# Substitutions in an antibody Fv against a Bacteroidota regulatory protein

The target was a regulatory protein from Bacteroidota, possibly a single domain of it.

Target sequence: MNYRIKEVCRRKGLMMKDLAEKLGMTEVGLSKSLNGNPTVSRLEEIAKVLDVDFMELFEREDGTITCPNCGKKFKMMD

Starting Fv, with VH and VL each numbered sequentially: VH: EVKLVESGGDLVKPGGSLKLSCAASGFTFSSYIMSWVRQTPDKRLEWVATISKSGSYTYYPDSVKGRFTISRDNAKNTLYLQIDSLKSEDTAIYFCARLGDARDMDYWGQGTSVTVSS VL: DIVMTQSPATLSVTPGDRVSLSCRASQTVDFFAHWYQQKSHESPRLLIKFSSELLSGIPSRFSGSGSGSDFTLSINSVEPEDVGVYYCQNGFSLPITFGGGTKLEIK

Here is the predicted structure of the unmutated complex.
């Protein structure tokens, strides 16, 4: 599962280095925490710092997003 | 050789203030996140401050927030810790530490001793 | 806050013994657990970072393992110079926190 963190940063006018600094870590440290299976607590912290909905951090395959309450996929209109 | 040398520790009374310094050499100081960690008489280690590479962001635990101020002068390769409203609980050896990419503290100074006593 | 709990508090061993020191985190720290050795009258020394990465210059008898919330520091054949206090550290989230330490001593 890929996460849209870099894309969300760009939309907020931030670089990944700016996010890392807001979290009190290096870019390498942030990248290590995101490689593979990042924890829910890390992703929640990132969403809070970026001021976005937690679900915006998830990768969209074929324009879908997964509902956290029901597990159903919704197609995004782009 | 990476070297960190703390100074400024002293015997002070409760309610007093003190400023600690850490002179850094042997590495590009401005490229590293820096921290202060203290060791209390019971040998427990307690993180007390972290500062970003540029100095724009600072971080503290609740136990010292509002009383401790970390700062850095990248031109002088020096890290500082201002300690205000000193309490007996602040009695400790204060270490300057360099933070790595995983928030590992790969280099520590020798420490400077702060004693808060009436 | 993530609490790092170390056990045992004191470990008395004979040179040549294989020992394991435990560190448990109250919440996941992923692989962001680090180990320090502090000998009498010295500053802490980083031994292992990121759960298992041995620092340059540290003897190969030291090793680290674990992830998430359960971490182990192992010494496969204790030497007399290994006497000291060993601390684990949460590097995952602020506040940075340390365990209470395990004192290693020779019988």
């Amino acid at each position: 599962m890929n996460y849209r963190i870099k894309e969300v940063c760009r939309r907020k006018g931030l670089m990944m280095k700016d996010l890392a600094e807001k979290l009190g870590m290096t870019e390498v440290g942030l990248s290590k925490s995101l490689n593979g299976n990042p924890t829910v607590s890390r992703l929640e912290e990132i969403a809070k710092v970026l001021d976005v909905d937690f679900m915006e951090l998830f990768e969209r395959e074929d324009g879908t997003i997964t509902c956290p309450n029901c597990g159903k996929k919704f197609k995004m209109m782009d | 050789e990476v070297k960190l040398v703390e100074s400024g520790g002293d015997l002070v009374k409760p309610g007093g203030s003190l400023k600690l310094s850490c002179a850094a050499s042997g590495f590009t100081f401005s490229s590293y996140i820096m921290s202060w960690v203290r060791q209390t008489p019971d040998k427990r280690l307690e993180w007390v401050a972290t500062i970003s590479k540029s100095g724009s962001y600072t971080y503290y635990p609740d136990s010292v927030k509002g009383r401790f101020t970390i700062s850095r002068d990248n031109a002088k390769n020096t890290l500082y810790l201002q300690i205000d409203s000193l309490k007996s609980e602040d009695t400790a050896i204060y270490f300057c530490a360099r933070l790595g990419d995983a928030r590992d503290m790969d280099y520590w100074g020798q420490g400077t001793s702060v004693t808060v006593s009436s | 806050d993530i609490v790092m709990t170390q056990s045992p508090a004191t470990l008395s061993v004979t040179p040549g013994d294989r020992v394991s020191l435990s560190c448990r985190a109250s919440q996941t720290v992923d692989f962001f657990a680090h180990w320090y050795q502090q000998k009498s009258h010295e500053s802490p020394r980083l031994l292992i970072k990121f759960s298992s990465e041995l620092l340059s210059g540290i003897p190969s008898r030291f090793s680290g393992s674990g992830s998430g919330s359960d971490f182990t520091l192992s010494i496969n054949s204790v030497e007399p110079e290994d006497v000291g206090v060993y601390y684990c550290q949460n590097g995952f989230s602020l506040p940075i926190t340390f365990g209470g330490g395990t004192k290693l001593e020779i019988k």

All structures and outcomes here were computed, and none was measured.

## VH I33F

VH I33F improved predicted binding over the starting design. In CDR-H1, isoleucine had packed against target M25 alone, whereas phenylalanine covered G24, M25 and T26. The broad ring probably suited this loop, where glycine leaves the backbone accessible. Although VH S54 lost its hydrogen bond to target E21, this variant became the best design so far.

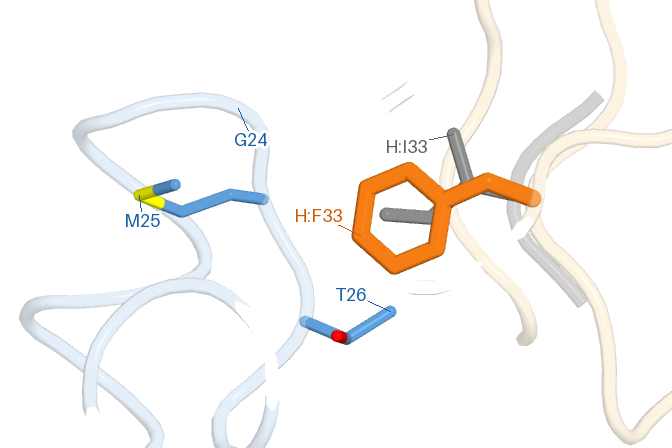
VH I33F beside target G24, M25 and T26, with the old side chain gray, the new one orange and target residues blue. In every panel, a dashed line is a polar contact in that particular model; the text follows the consensus of the predictions, so the two can differ.

## VL I96V

With VL I96V, the complex was predicted to form about as readily as with the best design so far. Neither side chain at this CDR-L3 position touched the target consistently, which may explain why removing one carbon mattered little. A few VH contacts shifted without net benefit, and I96 stayed.

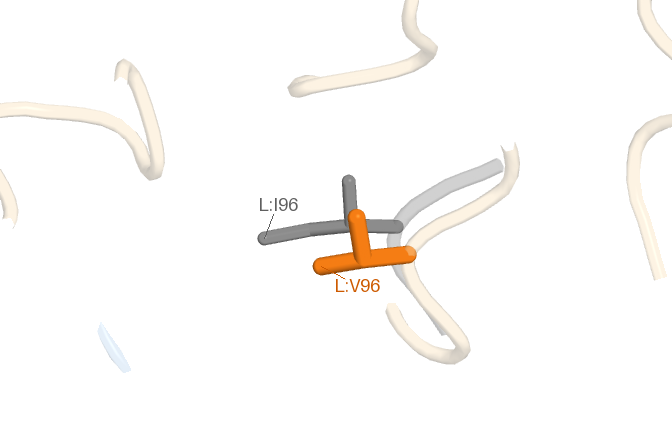
VL I96V, with no target residue near enough to be drawn.

## VL F32H

Predicted affinity dropped sharply with VL F32H. The CDR-L1 phenylalanine had packed against K32 and S33 in a target helix, and the variant could not be placed confidently on the target. Histidine is smaller and more polar, so it may have been a poor replacement for that nonpolar surface. F32 was retained.

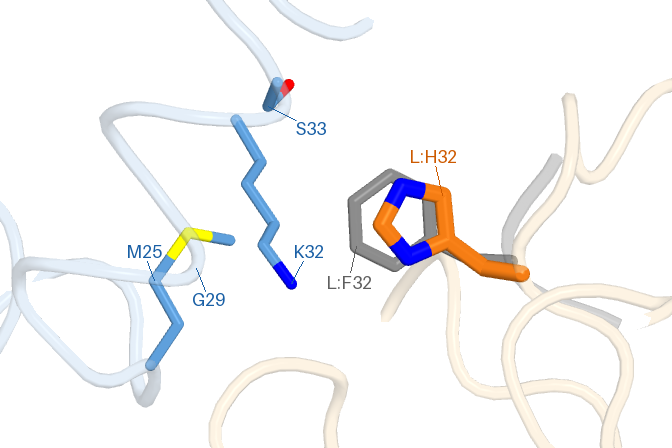
VL F32H with target M25, G29, K32 and S33.

## VL F50R

VL F50R made predicted binding much weaker than that of the best design so far. The CDR-L2 ring had rested against target K32, whose long carbon chain and positive tip both suit an aromatic neighbor. Arginine would bring another positive charge beside it. Repulsion was therefore plausible, although no reliable pose emerged to show it. The substitution was discarded.

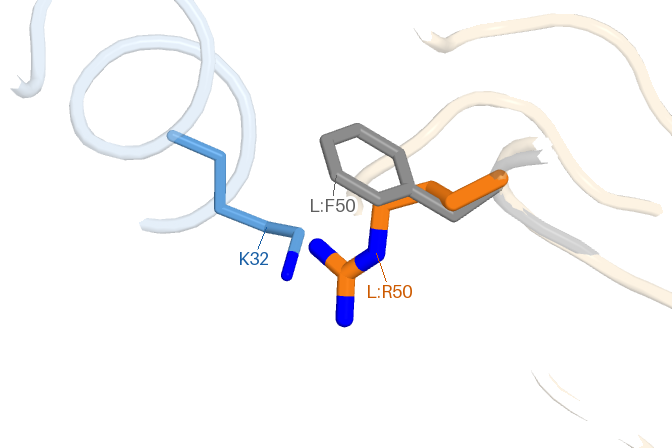
VL F50R near target K32, with the variant overlaid on the earlier design's pose.

## VH Y57F

The complex was expected to form about as readily with VH Y57F as without it. In CDR-H2, tyrosine had packed against target E21 and K22, while phenylalanine kept only E21. The hydroxyl and the K22 contact thus seemed to contribute little. The best design so far kept its tyrosine.

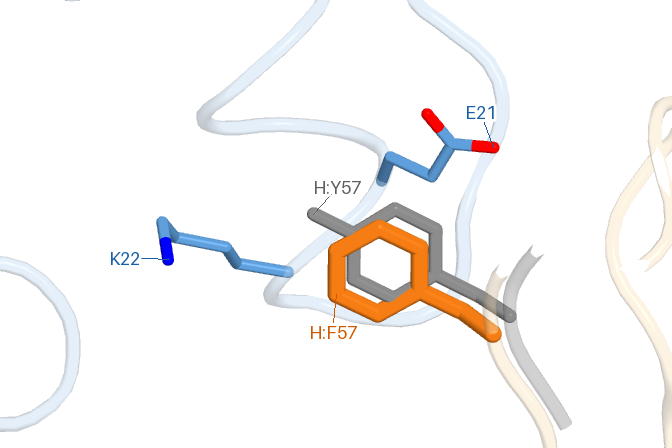
VH Y57F beside target E21 and K22.

## VH Y59R

Computed affinity fell steeply with VH Y59R. This CDR-H2 tyrosine had hydrogen-bonded to the backbone of target E21 and packed against G24. Arginine can also donate hydrogen bonds, but its flexible, charged side chain probably could not reproduce a rigid ring holding a hydroxyl in place. The variant had no dependable binding pose, and Y59 stayed.

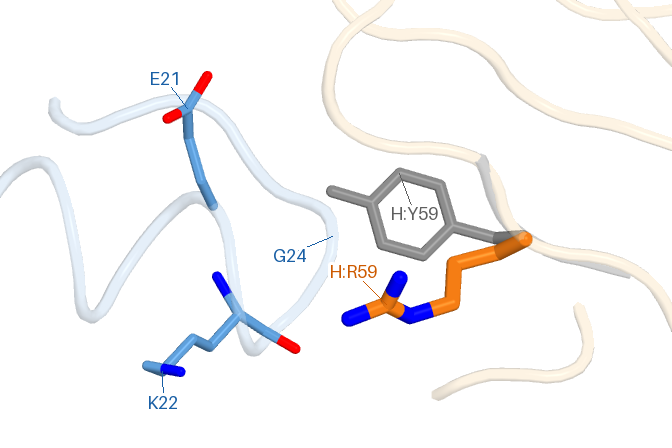
VH Y59R overlaid on the earlier design's pose, with target E21, K22 and G24.

## VL D30W + F50H + F92W

Against the best design so far, VL D30W + F50H + F92W greatly weakened predicted binding. VL D30 had packed against target T39 and VL F50 against K32, while VL F92 in CDR-L3 had both packing and a backbone hydrogen bond with R42. The variant's placement was uncertain. Two tryptophans might have crowded the interface, or histidine might have packed poorly, but their effects could not be separated. None was kept.

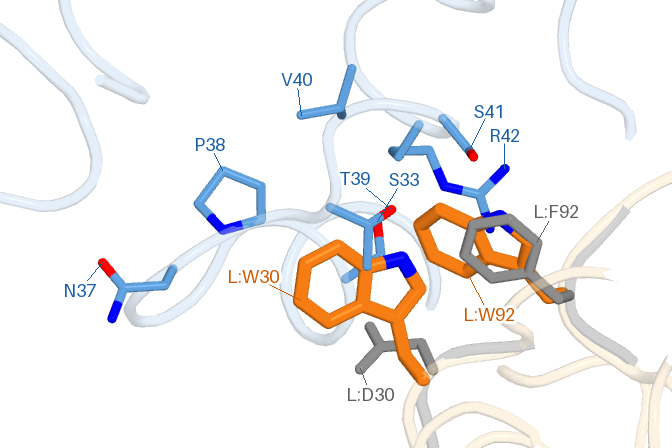
VL F92W and D30W overlaid on the earlier design's pose, near target S33, T39, S41 and R42.

## VH S52N

With VH S52N, the complex was predicted to form more readily. In the best design so far, this CDR-H2 serine only grazed target E21, whereas asparagine made a hydrogen bond to it. The longer side chain probably brought a donor within easier reach of the glutamate. S52N was carried forward alongside VH I33F.

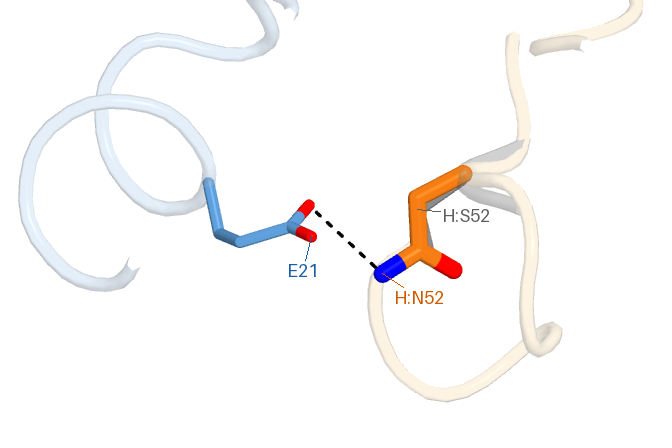
VH S52N beside target E21.

## VH Y57K + VH R103F + VL T28Y

Predicted affinity was far lower with VH Y57K + VH R103F + VL T28Y. VH Y57 had packed against target E21, and VL T28 in CDR-L1 had just brushed T39 and S41. VH R103 in CDR-H3 had hydrogen-bonded to the target backbone at L23 and G24, despite lying near the positive R42. A phenylalanine side chain cannot make those bonds, which offered one explanation. With three changes and no trustworthy pose, however, the cause remained open. All three were dropped.

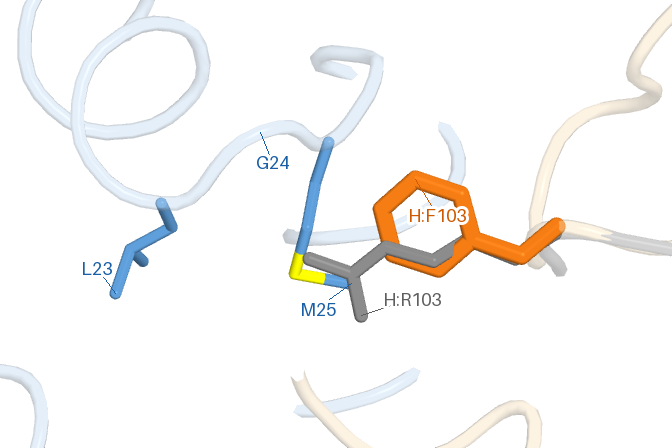
VH R103F overlaid on the earlier design's pose, with target L23, G24 and M25.

## VL L94P

VL L94P weakened predicted binding relative to the best design so far. The CDR-L3 leucine had lightly touched target L23 and G24, and proline instead lightly touched E45. Such marginal contacts hardly explained the loss, though proline may have constrained the loop that carries VL F92. L94 was retained.

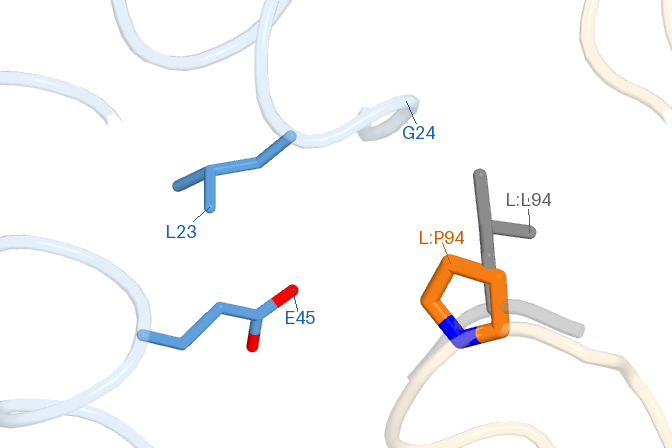
VL L94P with target L23, G24 and E45.

## VH K53P + Y57L + R103K

The complex was expected to form more readily with VH K53P + Y57L + R103K. At VH 53 in CDR-H2, a faint contact with target T26 gave way to one with E21, and VH L57 preserved the packing against E21. VH K103 kept the hydrogen bond to the target L23 backbone and lost the one to G24, but it no longer held a positive charge close to R42.

Elsewhere, VH F33 added packing against target E21, and VH D101 gained backbone hydrogen bonds with T26. Reduced repulsion and a better-seated VH were both plausible reasons, but no single substitution could be credited. Together they gave the new best design so far.

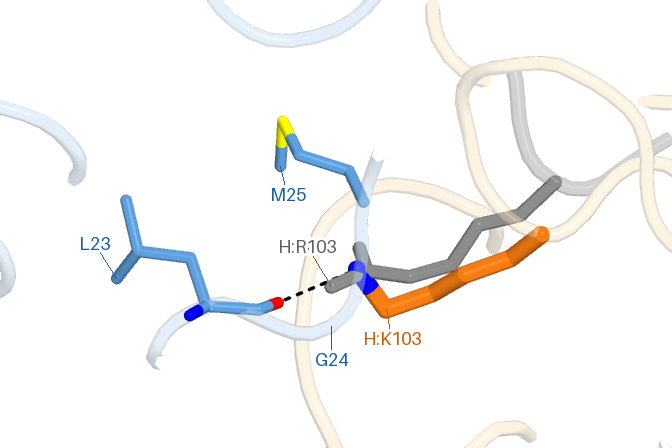
VH R103K beside target L23, G24 and M25.

## VH S54D + VL A33L + VL S93T

Computed affinity stayed about level with VH S54D + VL A33L + VL S93T. Neither VH 54 nor VL 33 held a consistent target contact before or after. In CDR-L3, VL T93 formed a hydrogen bond to target E45, which serine had merely skimmed. That bond may have done little more than replace bonds to water, or the other changes may have offset it. The set was not adopted.

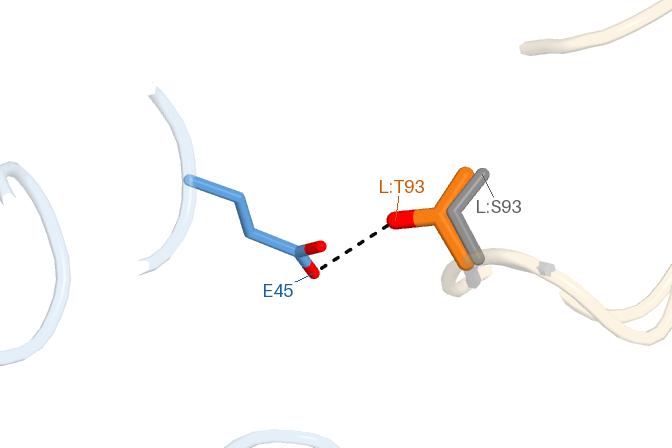
VL S93T beside target E45.

## VH L57F + VH D101Y + VL F92L

Compared with the best design so far, VH L57F + VH D101Y + VL F92L severely weakened predicted binding, leaving no credible pose. VH L57 had packed against target E21. VH D101 in CDR-H3 had hydrogen-bonded to T26 through side chain and backbone, and packed against T26 and V28. VL F92 had packed against S41 and R42, with a backbone hydrogen bond to R42.

Because phenylalanine had been tolerated at VH 57 earlier, the bulky tyrosine or the lost VL ring seemed likelier causes, though neither was tested alone. The variant was discarded.

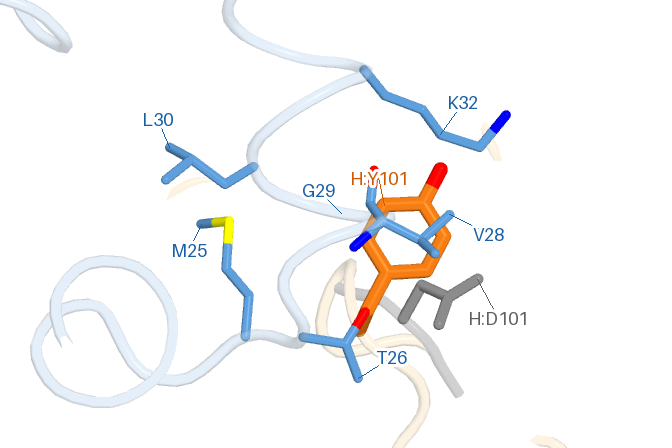
VH D101Y overlaid on the earlier design's pose, near target M25, T26, V28 and G29.

## VL F32Y

With VL F32Y, the complex was predicted to form less readily. Phenylalanine had packed against target K32 and S33. Tyrosine packed against G29 and S33 and hydrogen-bonded to both backbones, but lost K32. Accommodating the hydroxyl may have cost more in packing than the new bonds returned, and F32 stayed.

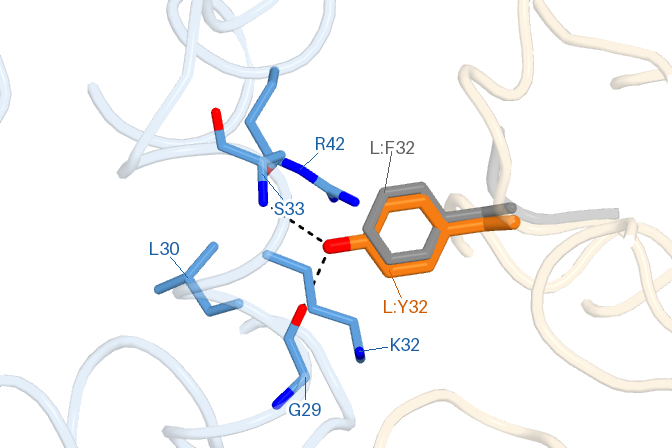
VL F32Y with target G29, L30, K32, S33 and R42.

## VL F32H in the updated design

Predicted affinity dropped sharply when VL F32H was made in the updated design. Packing against target K32 and S33 gave way to glancing contacts with S33 and R42. Together with the tyrosine result, this suggested that the site preferred a nonpolar ring. F32 was kept.

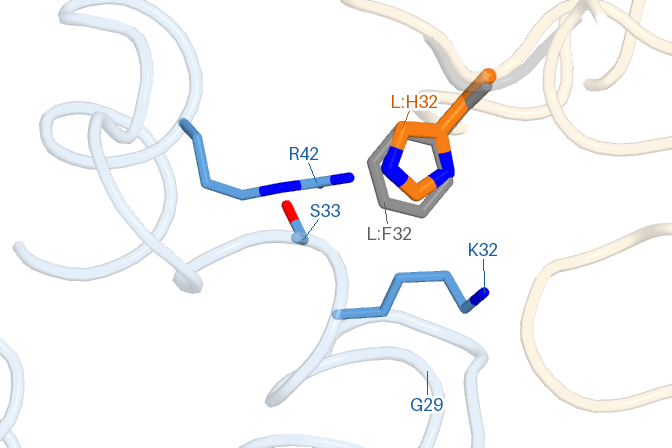
VL F32H with target G29, K32, S33 and R42.

## The resulting design

The best design overall carried VH I33F + S52N + K53P + Y57L + R103K, with VL unchanged. It was predicted to bind far better than the starting Fv, although its modelled interface was only moderately confident.

Final sequence: VH: EVKLVESGGDLVKPGGSLKLSCAASGFTFSSYFMSWVRQTPDKRLEWVATINPSGSLTYYPDSVKGRFTISRDNAKNTLYLQIDSLKSEDTAIYFCARLGDAKDMDYWGQGTSVTVSS VL: DIVMTQSPATLSVTPGDRVSLSCRASQTVDFFAHWYQQKSHESPRLLIKFSSELLSGIPSRFSGSGSGSDFTLSINSVEPEDVGVYYCQNGFSLPITFGGGTKLEIK

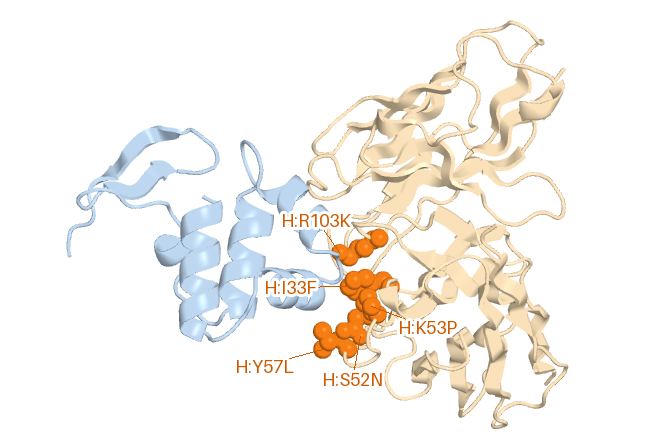
The final complex, with the target pale blue, the binder pale orange and the side chains that differ from the start as orange spheres.

## What this target wants from a binder

Along target E21 to V28, the predictions favored phenylalanine at VH 33 for broad packing, asparagine at VH 52 to bond with E21, and tyrosine at VH 59 for packing and a backbone bond. VH D101 anchored T26 in the model. Proline at VH 53, leucine at VH 57 and lysine at VH 103 were favored as a group.

Around target K32 and S33, the predictions favored keeping phenylalanine at VL 32 and VL 50. In the final model, VL F31 also packed against K32 and VL E53 formed a salt bridge with it, though neither was varied. VL D30 and F92 covered target T39, S41 and R42, but were changed only in combinations.

The predictions argued against polar rings at VL 32, arginine at VL 50 or VH 59, and proline at VL 94. An added hydrogen bond was not enough by itself, particularly when it came at the expense of existing packing.